The target is the Pathogenicity locus protein from Burkholderiales, or possibly one domain of it.

Target sequence: MPDLMSHASSTASPRFADAERRHLLKTPGLGPIVIERLEAAGISSMATLHRLGVETVVCALCTPGTNLAWRNRRNALQQALTSYLHRSGA

Starting nanobody, numbered sequentially along the chain: QVQLQESGGGLVQAGGSLRLSCAASGTDISINDMGWYRQAPGKQREWVAGILSDGHTVYADFVKGRFTISRDNAKNTVFLQMNSLKPEDTAVYYCNRIDKGRGTGAGPWGKGTQVTVSS

The predicted pose of the binder on its target:
Amino acid sequence: MPDLMSHASSTASPRFADAERRHLLKTPGLGPIVIERLEAAGISSMATLHRLGVETVVCALCTPGTNLAWRNRRNALQQALTSYLHRSGA
Amino acid sequence: QVQLQESGGGLVQAGGSLRLSCAASGTDISINDMGWYRQAPGKQREWVAGILSDGHTVYADFVKGRFTISRDNAKNTVFLQMNSLKPEDTAVYYCNRIDKGRGTGAGPWGKGTQVTVSS
């Protein structure tokens, strides 16, 4: 039985912790559907989002074909990350 | 100096599978966040999947469970198993270190490996 989850238990597809989910939802432009898409991509913590960088994360969420929605998504994610790091003292 | 050598591409029919390999030298993949990227003609290079140094994996939305990134730290090699391939997956595939500051890989880039999916 090849187990695609055999890399490590950290690859289990958890959800954002409640506090981090609430933080994301406070940011204009980030709603439940965006959060679900992040989780589906394997991005379920602000630490992972920070390590990947907003530019990589936006590419994970974009459908083919760039438009102004890409820029708005990038700005929203950057705002959320910046405010998160302020609160955590990072 | 960092060198990346991608291999495993080829011509495959829609629905088929390929396994890509990326042999790295000059950098230790076990302590880096590594990614696969692709570039189709006339398009910008786009991120496909990542494997973080702790082994956690992440995927672009368009992958939809079809690809799996993995690595073998002893061989300093990163892999991309590609299943259920579609014509829109046709591109040159590259590996690189993820650079959180740019949204694209850190560079330098290898030559890539061509994946061509016919309908």
């Amino acid at each position: 039985m090849p187990d695609l989850m055999s890399h490590a238990s950290s690859t289990a597809s958890p959800r954002f912790a409640d506090a981090e989910r609430r933080h994301l939802l406070k940011t204009p432009g980030l709603g439940p559907i965006v959060i679900e898409r992040l989780e589906a991509a394997g991005i379920s913590s602000m630490a992972t989002l920070h390590r990947l960088g907003v530019e990589t994360v936006v590419c994970a969420l974009c459908t083919p074909g760039t438009n102004l929605a890409w820029r708005n998504r990038r700005n929203a994610l950057q705002q959320a990350l910046t405010s998160y790091l302020h609160r955590s003292g990072a | 100096q960092v060198q990346l050598q991608e291999s495993g591409g080829g011509l495959v029919q829609a629905g088929g599978s390929l396994r890509l390999s990326c042999a790295a030298s000059g950098t230790d993949i076990s302590i880096n966040d590594m990614g696969w990227y692709r570039q189709a003609p006339g398009k910008q290079r786009e991120w496909v999947a990542g494997i973080l140094s702790d082994g956690h994996t992440v995927y672009a939305d368009f992958v939809k469970g079809r690809f799996t990134i993995s690595r073998d730290n002893a061989k300093n090699t990163v892999f991309l198993q590609m299943n259920s391939l579609k014509p829109e997956d046709t591109a040159v595939y590259y590996c690189n270190r993820i650079d959180k500051g740019r949204g694209t890989g850190a560079g330098p880039w290898g030559k890539g490996t061509q994946v061509t999916v016919s309908s």

All structures and binding outcomes described here are computed, not measured.

## Mutant 1: Asp33Gln and Tyr59Phe

Substituting Asp33Gln in CDR1 and Tyr59Phe in CDR2 is predicted to improve binding. Asp33 forms a salt bridge with target Arg51, whereas Gln33 simply rests against it. Phe59 keeps the hydrogen bond to target Ala41, which joins the two backbones and needs no hydroxyl. Nearby, binder Leu52 shifts from target Arg51 to target Leu52, and binder Ser53 loses its hydrogen bond to Arg51. The new hydrophobic contact may offset the polar losses, but neither substitution can be credited alone. This mutant becomes the parent sequence.

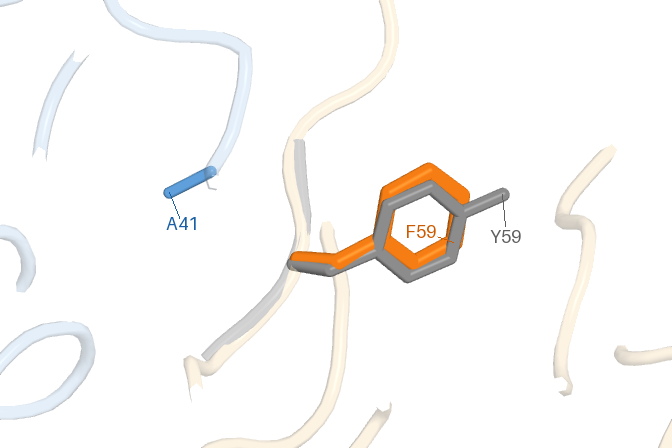
Tyr59Phe beside target Ala41, with the old side chain in gray, the new one in orange and target residues in blue. Dashes in these pictures mark polar contacts in a single prediction; the discussion ignores those that don't recur across predictions.

## Mutant 2: Val58Phe and Phe59Tyr

With Val58Phe and Phe59Tyr in CDR2, the mutant ranks far lower. In the parent sequence, Val58 sits against target Gly42 and Leu52, while Phe59 bonds to the Ala41 backbone. The mutant has no reliably modelled position on the target. Because tyrosine at 59 makes that same bond in the starting nanobody, the bulky ring at 58 is the likelier cause. Both substitutions are dropped.

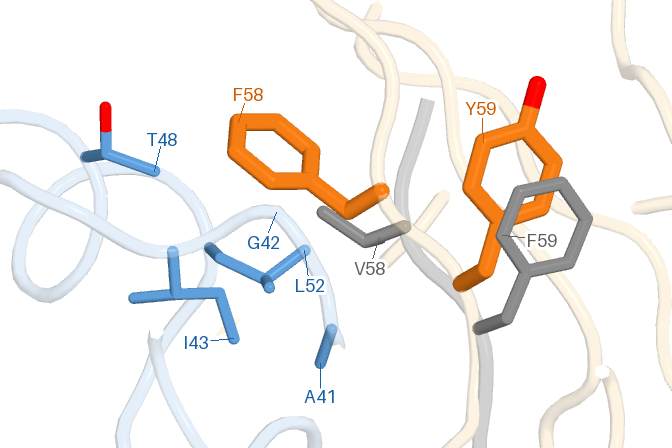
Val58Phe and Phe59Tyr with target Ala41, Gly42, Ile43, Thr48 and Leu52.

## Mutant 3: Leu52Phe, His56Tyr and Val58Ile

The CDR2 substitutions Leu52Phe, His56Tyr and Val58Ile are predicted to impair binding severely. Before the change, binder Leu52 touches target Thr48 and Leu52, His56 hydrogen-bonds to the backbone of target Gly42, and Val58 lies alongside. Afterwards, the arrangement of the complex is uncertain. Every replacement is larger, so together they may crowd a close-fitting surface. The parent sequence stays.

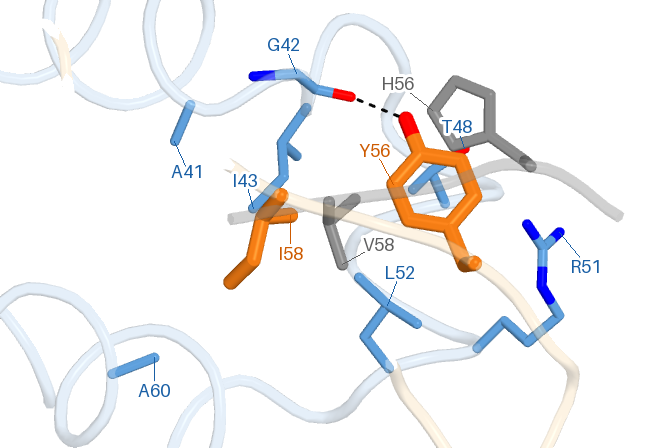
Val58Ile and His56Tyr near target Ala41, Gly42, Ile43, Arg51 and Leu52.

## Mutant 4: Ile98Glu

Ile98Glu alone, in CDR3, ranks far below the parent sequence. Ile98 packs against target Leu52 and Thr56, and with glutamate there no dependable complex emerges. Burying a carboxylate means stripping away its water, and a leucine neighbour offers nothing in return, which probably explains the result. Isoleucine is kept.

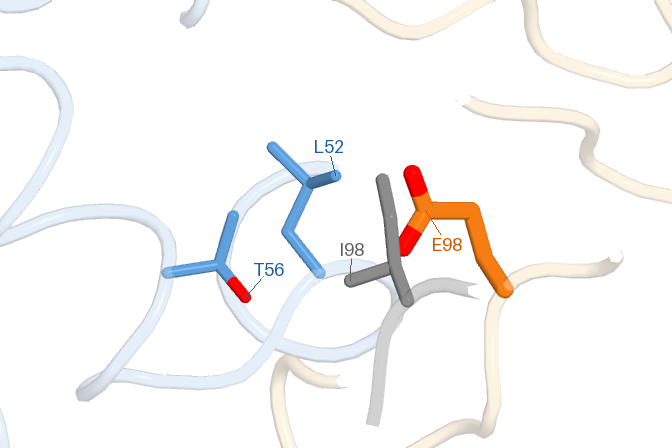
Ile98Glu beside target Leu52 and Thr56.

## Mutant 5: Leu52Arg, Lys100Thr and Gly103Arg

Combining Leu52Arg in CDR2 with Lys100Thr and Gly103Arg in CDR3 is predicted to impair binding greatly. In the parent sequence, binder Leu52 meets target Thr48 and Leu52, Lys100 hydrogen-bonds to target His50 and lies along His50 and Gly53, and Gly103 only grazes Glu55, Thr56 and Cys59. The mutant cannot be placed with confidence. Arg52 would put charge on a hydrophobic patch near target Arg51, and threonine may be too short to replace lysine. The causes cannot be separated, and nothing carries forward.

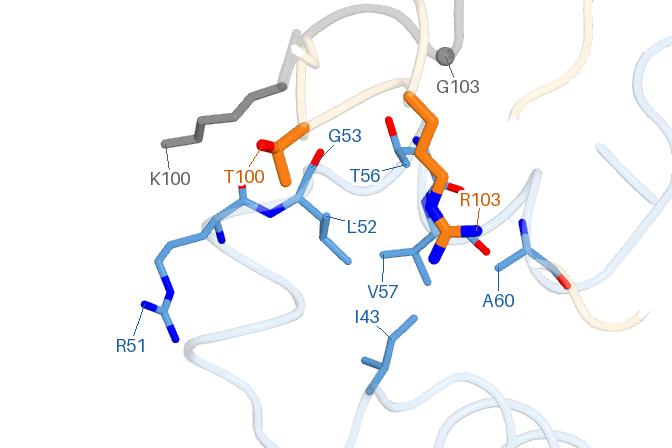
Lys100Thr and Gly103Arg, overlaid on the parent's pose, near target Arg51, Leu52, Gly53, Thr56 and Ala60.

## Mutant 6: Val58Ile, Phe59His and Asp99Leu

Val58Ile and Phe59His in CDR2, together with Asp99Leu in CDR3, rank much lower. Ile58 keeps valine's contact with target Leu52 and trades Gly42 for Ala41 and Ile43. His59 preserves the backbone bond to Ala41, and Leu99, like the aspartate before it, hardly reaches the target. Binder Gln33 even gains a hydrogen bond to the backbone of target Arg51. These contacts do not account for so large a drop. The parent sequence is retained.

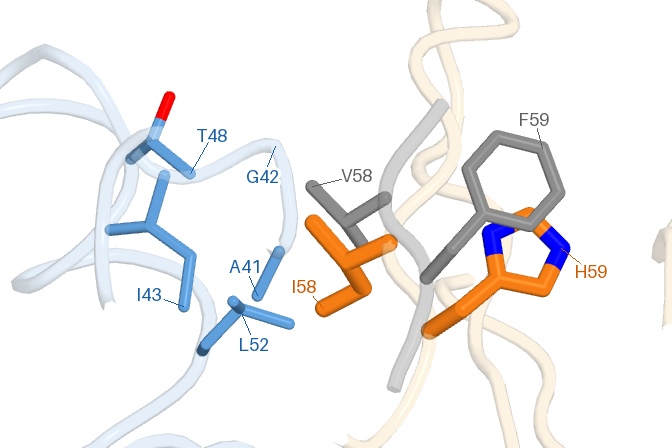
Val58Ile and Phe59His with target Ala41, Gly42, Ile43, Thr48 and Leu52.

## Mutant 7: Gln33Ile, Leu52Phe and Lys100Phe

A mutant carrying Gln33Ile, Leu52Phe and Lys100Phe is predicted to impair binding markedly. The original residues touch target Arg51, Thr48 and Leu52, and His50 and Gly53, respectively, but the mutant settles into no clear binding mode. Phenylalanine cannot supply the side-chain hydrogen bond that lysine can, and a ring at 52 may fit less well than leucine. All three are discarded, with their individual effects unknown.

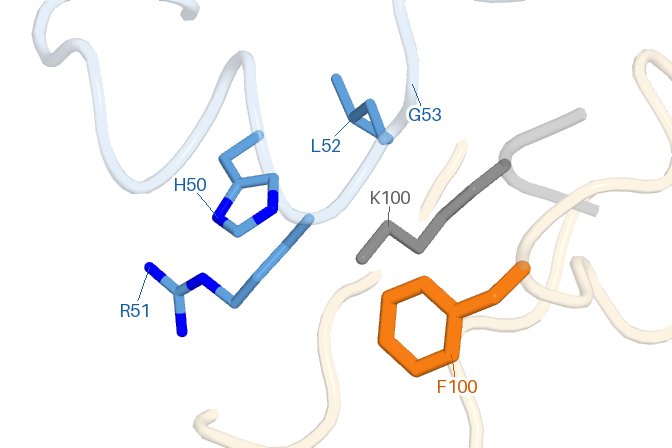
Lys100Phe, overlaid on the parent's pose, beside target His50, Arg51, Leu52 and Gly53.

## Mutant 8: Gly103Tyr

Gly103Tyr in CDR3 ranks higher than the parent sequence. Glycine, having no side chain, only brushes target Glu55, Thr56 and Cys59. Tyr103 packs against Glu55, Cys59, Pro64 and Trp70, and a backbone hydrogen bond links it to Glu55. Proline and tryptophan are good partners for an aromatic ring, so the gain probably comes from covering a surface that was left unused. Replacing glycine may also steady the loop. This mutant is the new parent sequence.

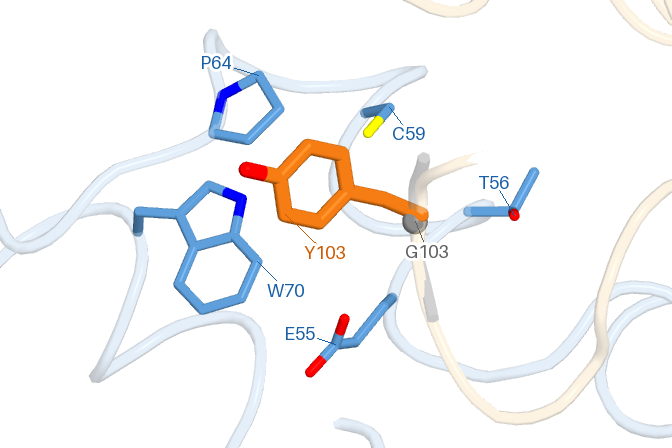
Gly103Tyr among target Glu55, Thr56, Cys59, Pro64 and Trp70.

## Mutant 9: Lys100Gln

The single substitution Lys100Gln is predicted to impair binding. In the current parent sequence, Lys100 hydrogen-bonds to target His50 and stretches across His50, Arg51 and Gly53. Gln100 makes a hydrogen bond to the His50 backbone but loses the packing. A hydrogen bond alone therefore seems insufficient: lysine's long chain, and perhaps its charge, also contribute. Lysine stays.

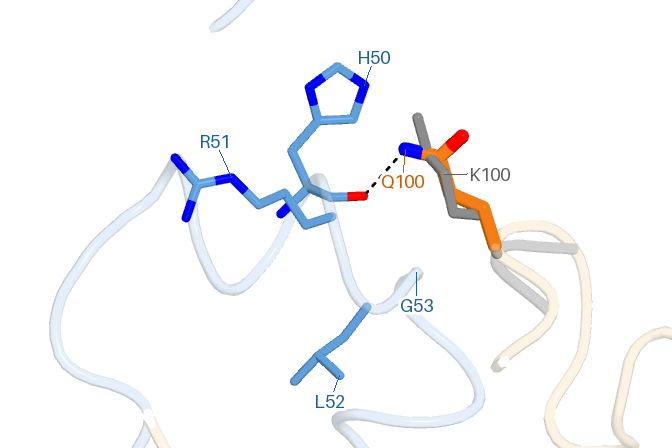
Lys100Gln beside target His50, Arg51, Leu52 and Gly53.

## Mutant 10: Thr57Lys and Arg102Ile

Pairing Thr57Lys in CDR2 with Arg102Ile in CDR3 gives a mutant that ranks far lower. Position 57 only skims target Ala41 and Gly42 with either side chain. Arg102 lightly touches target Glu55 and Thr56, while Ile102 has no consistent contact. The clearer change is next door, where binder Tyr103 loses both its hydrogen bond and its packing with Glu55. Arg102 may help hold the loop near this acidic residue, though the pair does not isolate that effect. Neither substitution is kept.

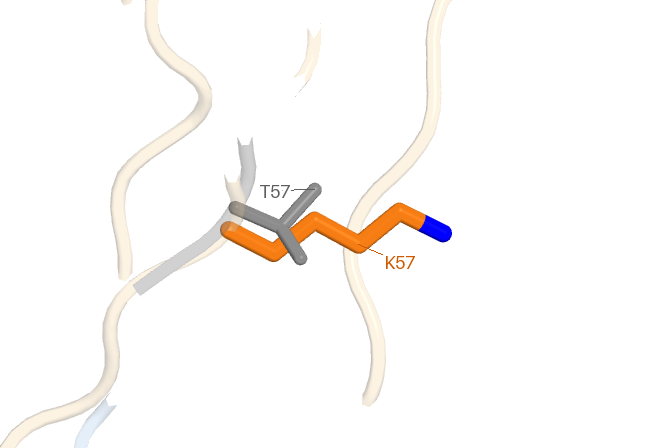
Thr57Lys, with no target residue close enough to be drawn.

## Mutant 11: Thr57Ser, Lys100Arg and Gly101Arg

Together, Thr57Ser, Lys100Arg and Gly101Arg are predicted to improve binding. Arg100 reproduces lysine's hydrogen bond to target His50 and its packing on His50, Arg51 and Gly53, as suits another long, basic side chain. Ser57 remains at the fringe of target Ala41 and Gly42, and Arg101, like glycine, scarcely touches target Glu55. Extra positive charge near Glu55 could help, but the unchanged contacts neither explain the gain nor assign it to one substitution. All three enter the parent sequence.

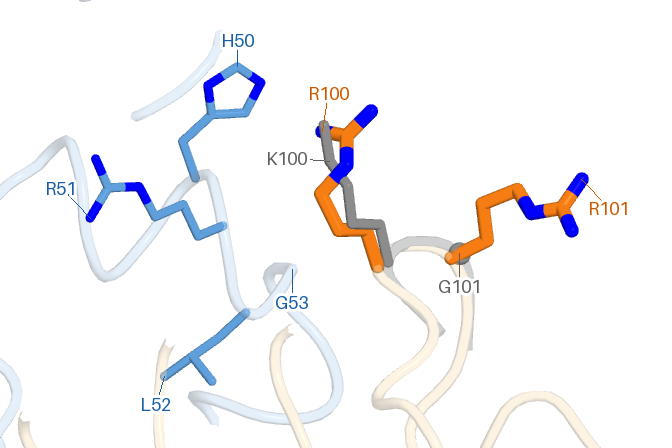
Lys100Arg and Gly101Arg near target His50, Arg51, Leu52 and Gly53.

## Mutant 12: Arg100Leu

With Arg100Leu, the nanobody ranks far lower. Arg100 both hydrogen-bonds to target His50 and lies over His50, Arg51 and Gly53, whereas the leucine mutant yields no trustworthy complex. Leucine is shorter and has no polar tip. Taken with the glutamine result, this suggests that the site favors length combined with a positively charged, hydrogen-bonding end. Arginine is retained.

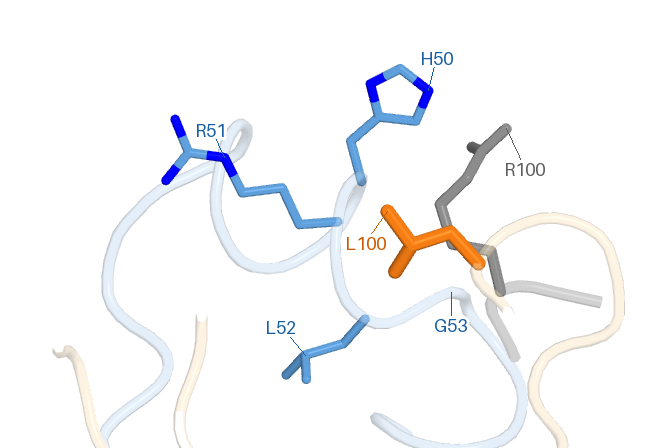
Arg100Leu, overlaid on the parent's pose, beside target His50, Arg51, Leu52 and Gly53.

## Mutant 13: Val58Phe and Tyr103Gly

Val58Phe with Tyr103Gly is predicted to impair binding sharply. In the parent sequence, Val58 nestles against target Gly42, Ile43 and Leu52, and Tyr103 covers Glu55, Cys59, Pro64 and Trp70. The mutant's placement is unresolved. Returning to glycine removes a favorable ring, but earlier parents form a complex with Gly103, so crowding by Phe58 probably adds to the loss. The parent sequence is unchanged.

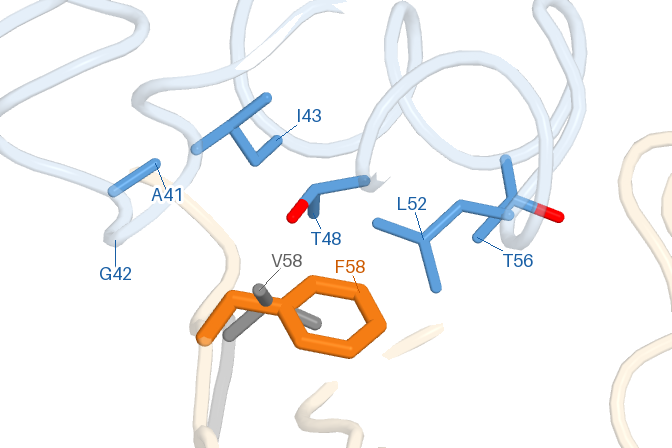
Val58Phe among target Ala41, Gly42, Ile43, Thr48, Leu52 and Thr56.

## Mutant 14: Phe59Ser, Ile98Thr and Arg102Gln

The combination of Phe59Ser, Ile98Thr and Arg102Gln ranks far beneath the parent sequence. Phe59 bonds to the backbone of target Ala41, Ile98 packs on Leu52 and Thr56, and Arg102 borders Glu55; after substitution, the model leaves the complex in doubt. Serine could in principle keep a backbone bond, but threonine offers less hydrophobic surface at 98 and glutamine removes the charge at 102. Any of the three may contribute, and none is adopted.

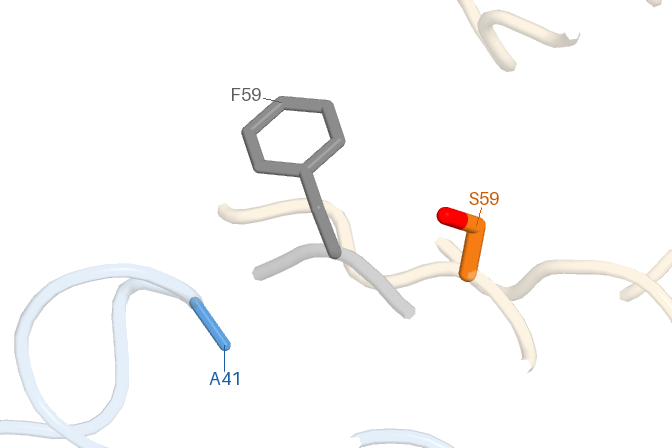
Phe59Ser beside target Ala41.

## Mutant 15: Leu52Phe, Phe59Arg and Asp99Tyr

Introducing Leu52Phe, Phe59Arg and Asp99Tyr is predicted to impair binding heavily. In the parent sequence, binder Leu52 fits against target Thr48, Arg51 and Leu52, Phe59 pairs with the Ala41 backbone, and Asp99 is peripheral. No convincing arrangement is found for the mutant. Phe52 again accompanies a large drop, consistent with limited room there, although it has always come with other changes. The parent sequence stands.

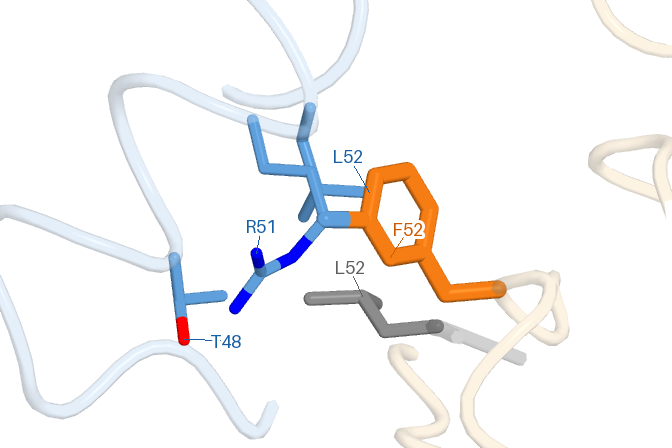
Leu52Phe beside target Thr48, Arg51 and Leu52.

## Mutant 16: Ser57Gly and Arg100Val

Ser57Gly plus Arg100Val ranks much lower. Ser57 has only a glancing contact with target Ala41 and Gly42, while Arg100 engages His50, Arg51 and Gly53. The mutant lacks a well-defined position on the target. Valine, short and nonpolar, probably falls short for the same reasons as leucine, though glycine might also loosen CDR2. Both are set aside.

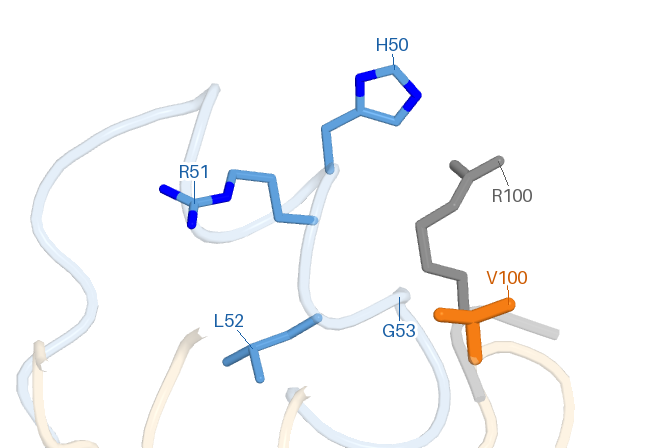
Arg100Val beside target His50, Arg51, Leu52 and Gly53.

## Mutant 17: Gln33Trp and Val58Met

Gln33Trp and Val58Met are predicted to impair binding substantially. Gln33 rests on target Arg51 and Val58 on Gly42, Ile43 and Leu52, but their replacements give no reliable complex. Tryptophan can stack on arginine, yet may be too large here, and methionine may overfill the space that valine occupies. The two effects cannot be told apart, and the parent sequence is kept.

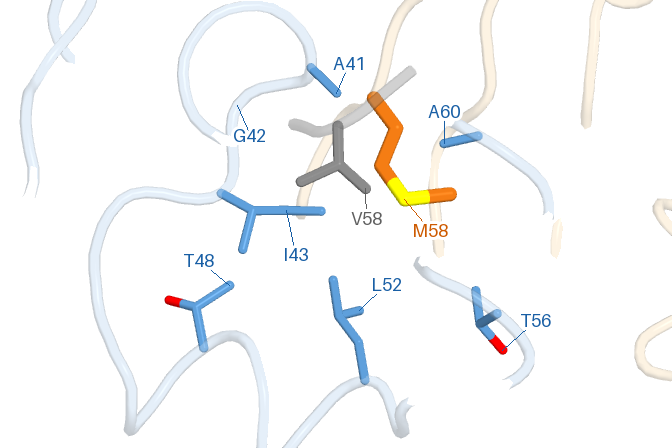
Val58Met among target Gly42, Ile43, Thr48, Leu52, Thr56 and Ala60.

## The final design and what the target favors

The best design is mutant 11, which carries Asp33Gln, Thr57Ser, Tyr59Phe, Lys100Arg, Gly101Arg and Gly103Tyr. It ranks far higher than the starting nanobody, and its interface is predicted with confidence.

Final sequence: QVQLQESGGGLVQAGGSLRLSCAASGTDISINQMGWYRQAPGKQREWVAGILSDGHSVFADFVKGRFTISRDNAKNTVFLQMNSLKPEDTAVYYCNRIDRRRYTGAGPWGKGTQVTVSS

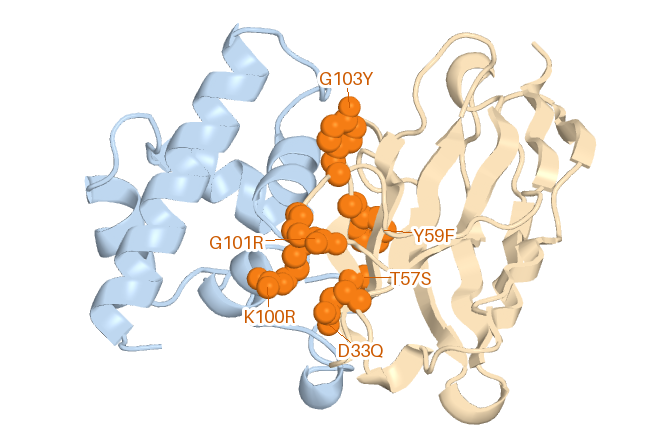
The whole final complex, with the target in pale blue, the binder in pale orange and side chains that differ from the start as orange spheres.

The predictions favor a compact aliphatic cluster, binder Leu52, Val58 and Ile98, around target Leu52. Beside it, they favor a long, basic side chain at binder position 100, lysine or arginine, to reach target His50 and lie across Arg51 and Gly53. The clearest single gain comes from tyrosine at 103, which covers target Glu55, Cys59, Pro64 and Trp70.

Around this core, binder Gln33 rests on target Arg51, Asp54 forms a salt bridge with it, and Phe59 bonds to Ala41 through the backbone. In the framework, Trp47 packs on target Thr56 and Cys59, and Asp61 pairs with target Arg37. Positions 47, 54 and 61 are never varied, so their preferences are untested.

The predictions most directly disfavor an acidic residue at 98 and a shorter, uncharged one at 100. Larger side chains at 52 or 58, and loss of Arg102 near target Glu55, also appear best avoided, although that evidence comes only from mutants with several substitutions.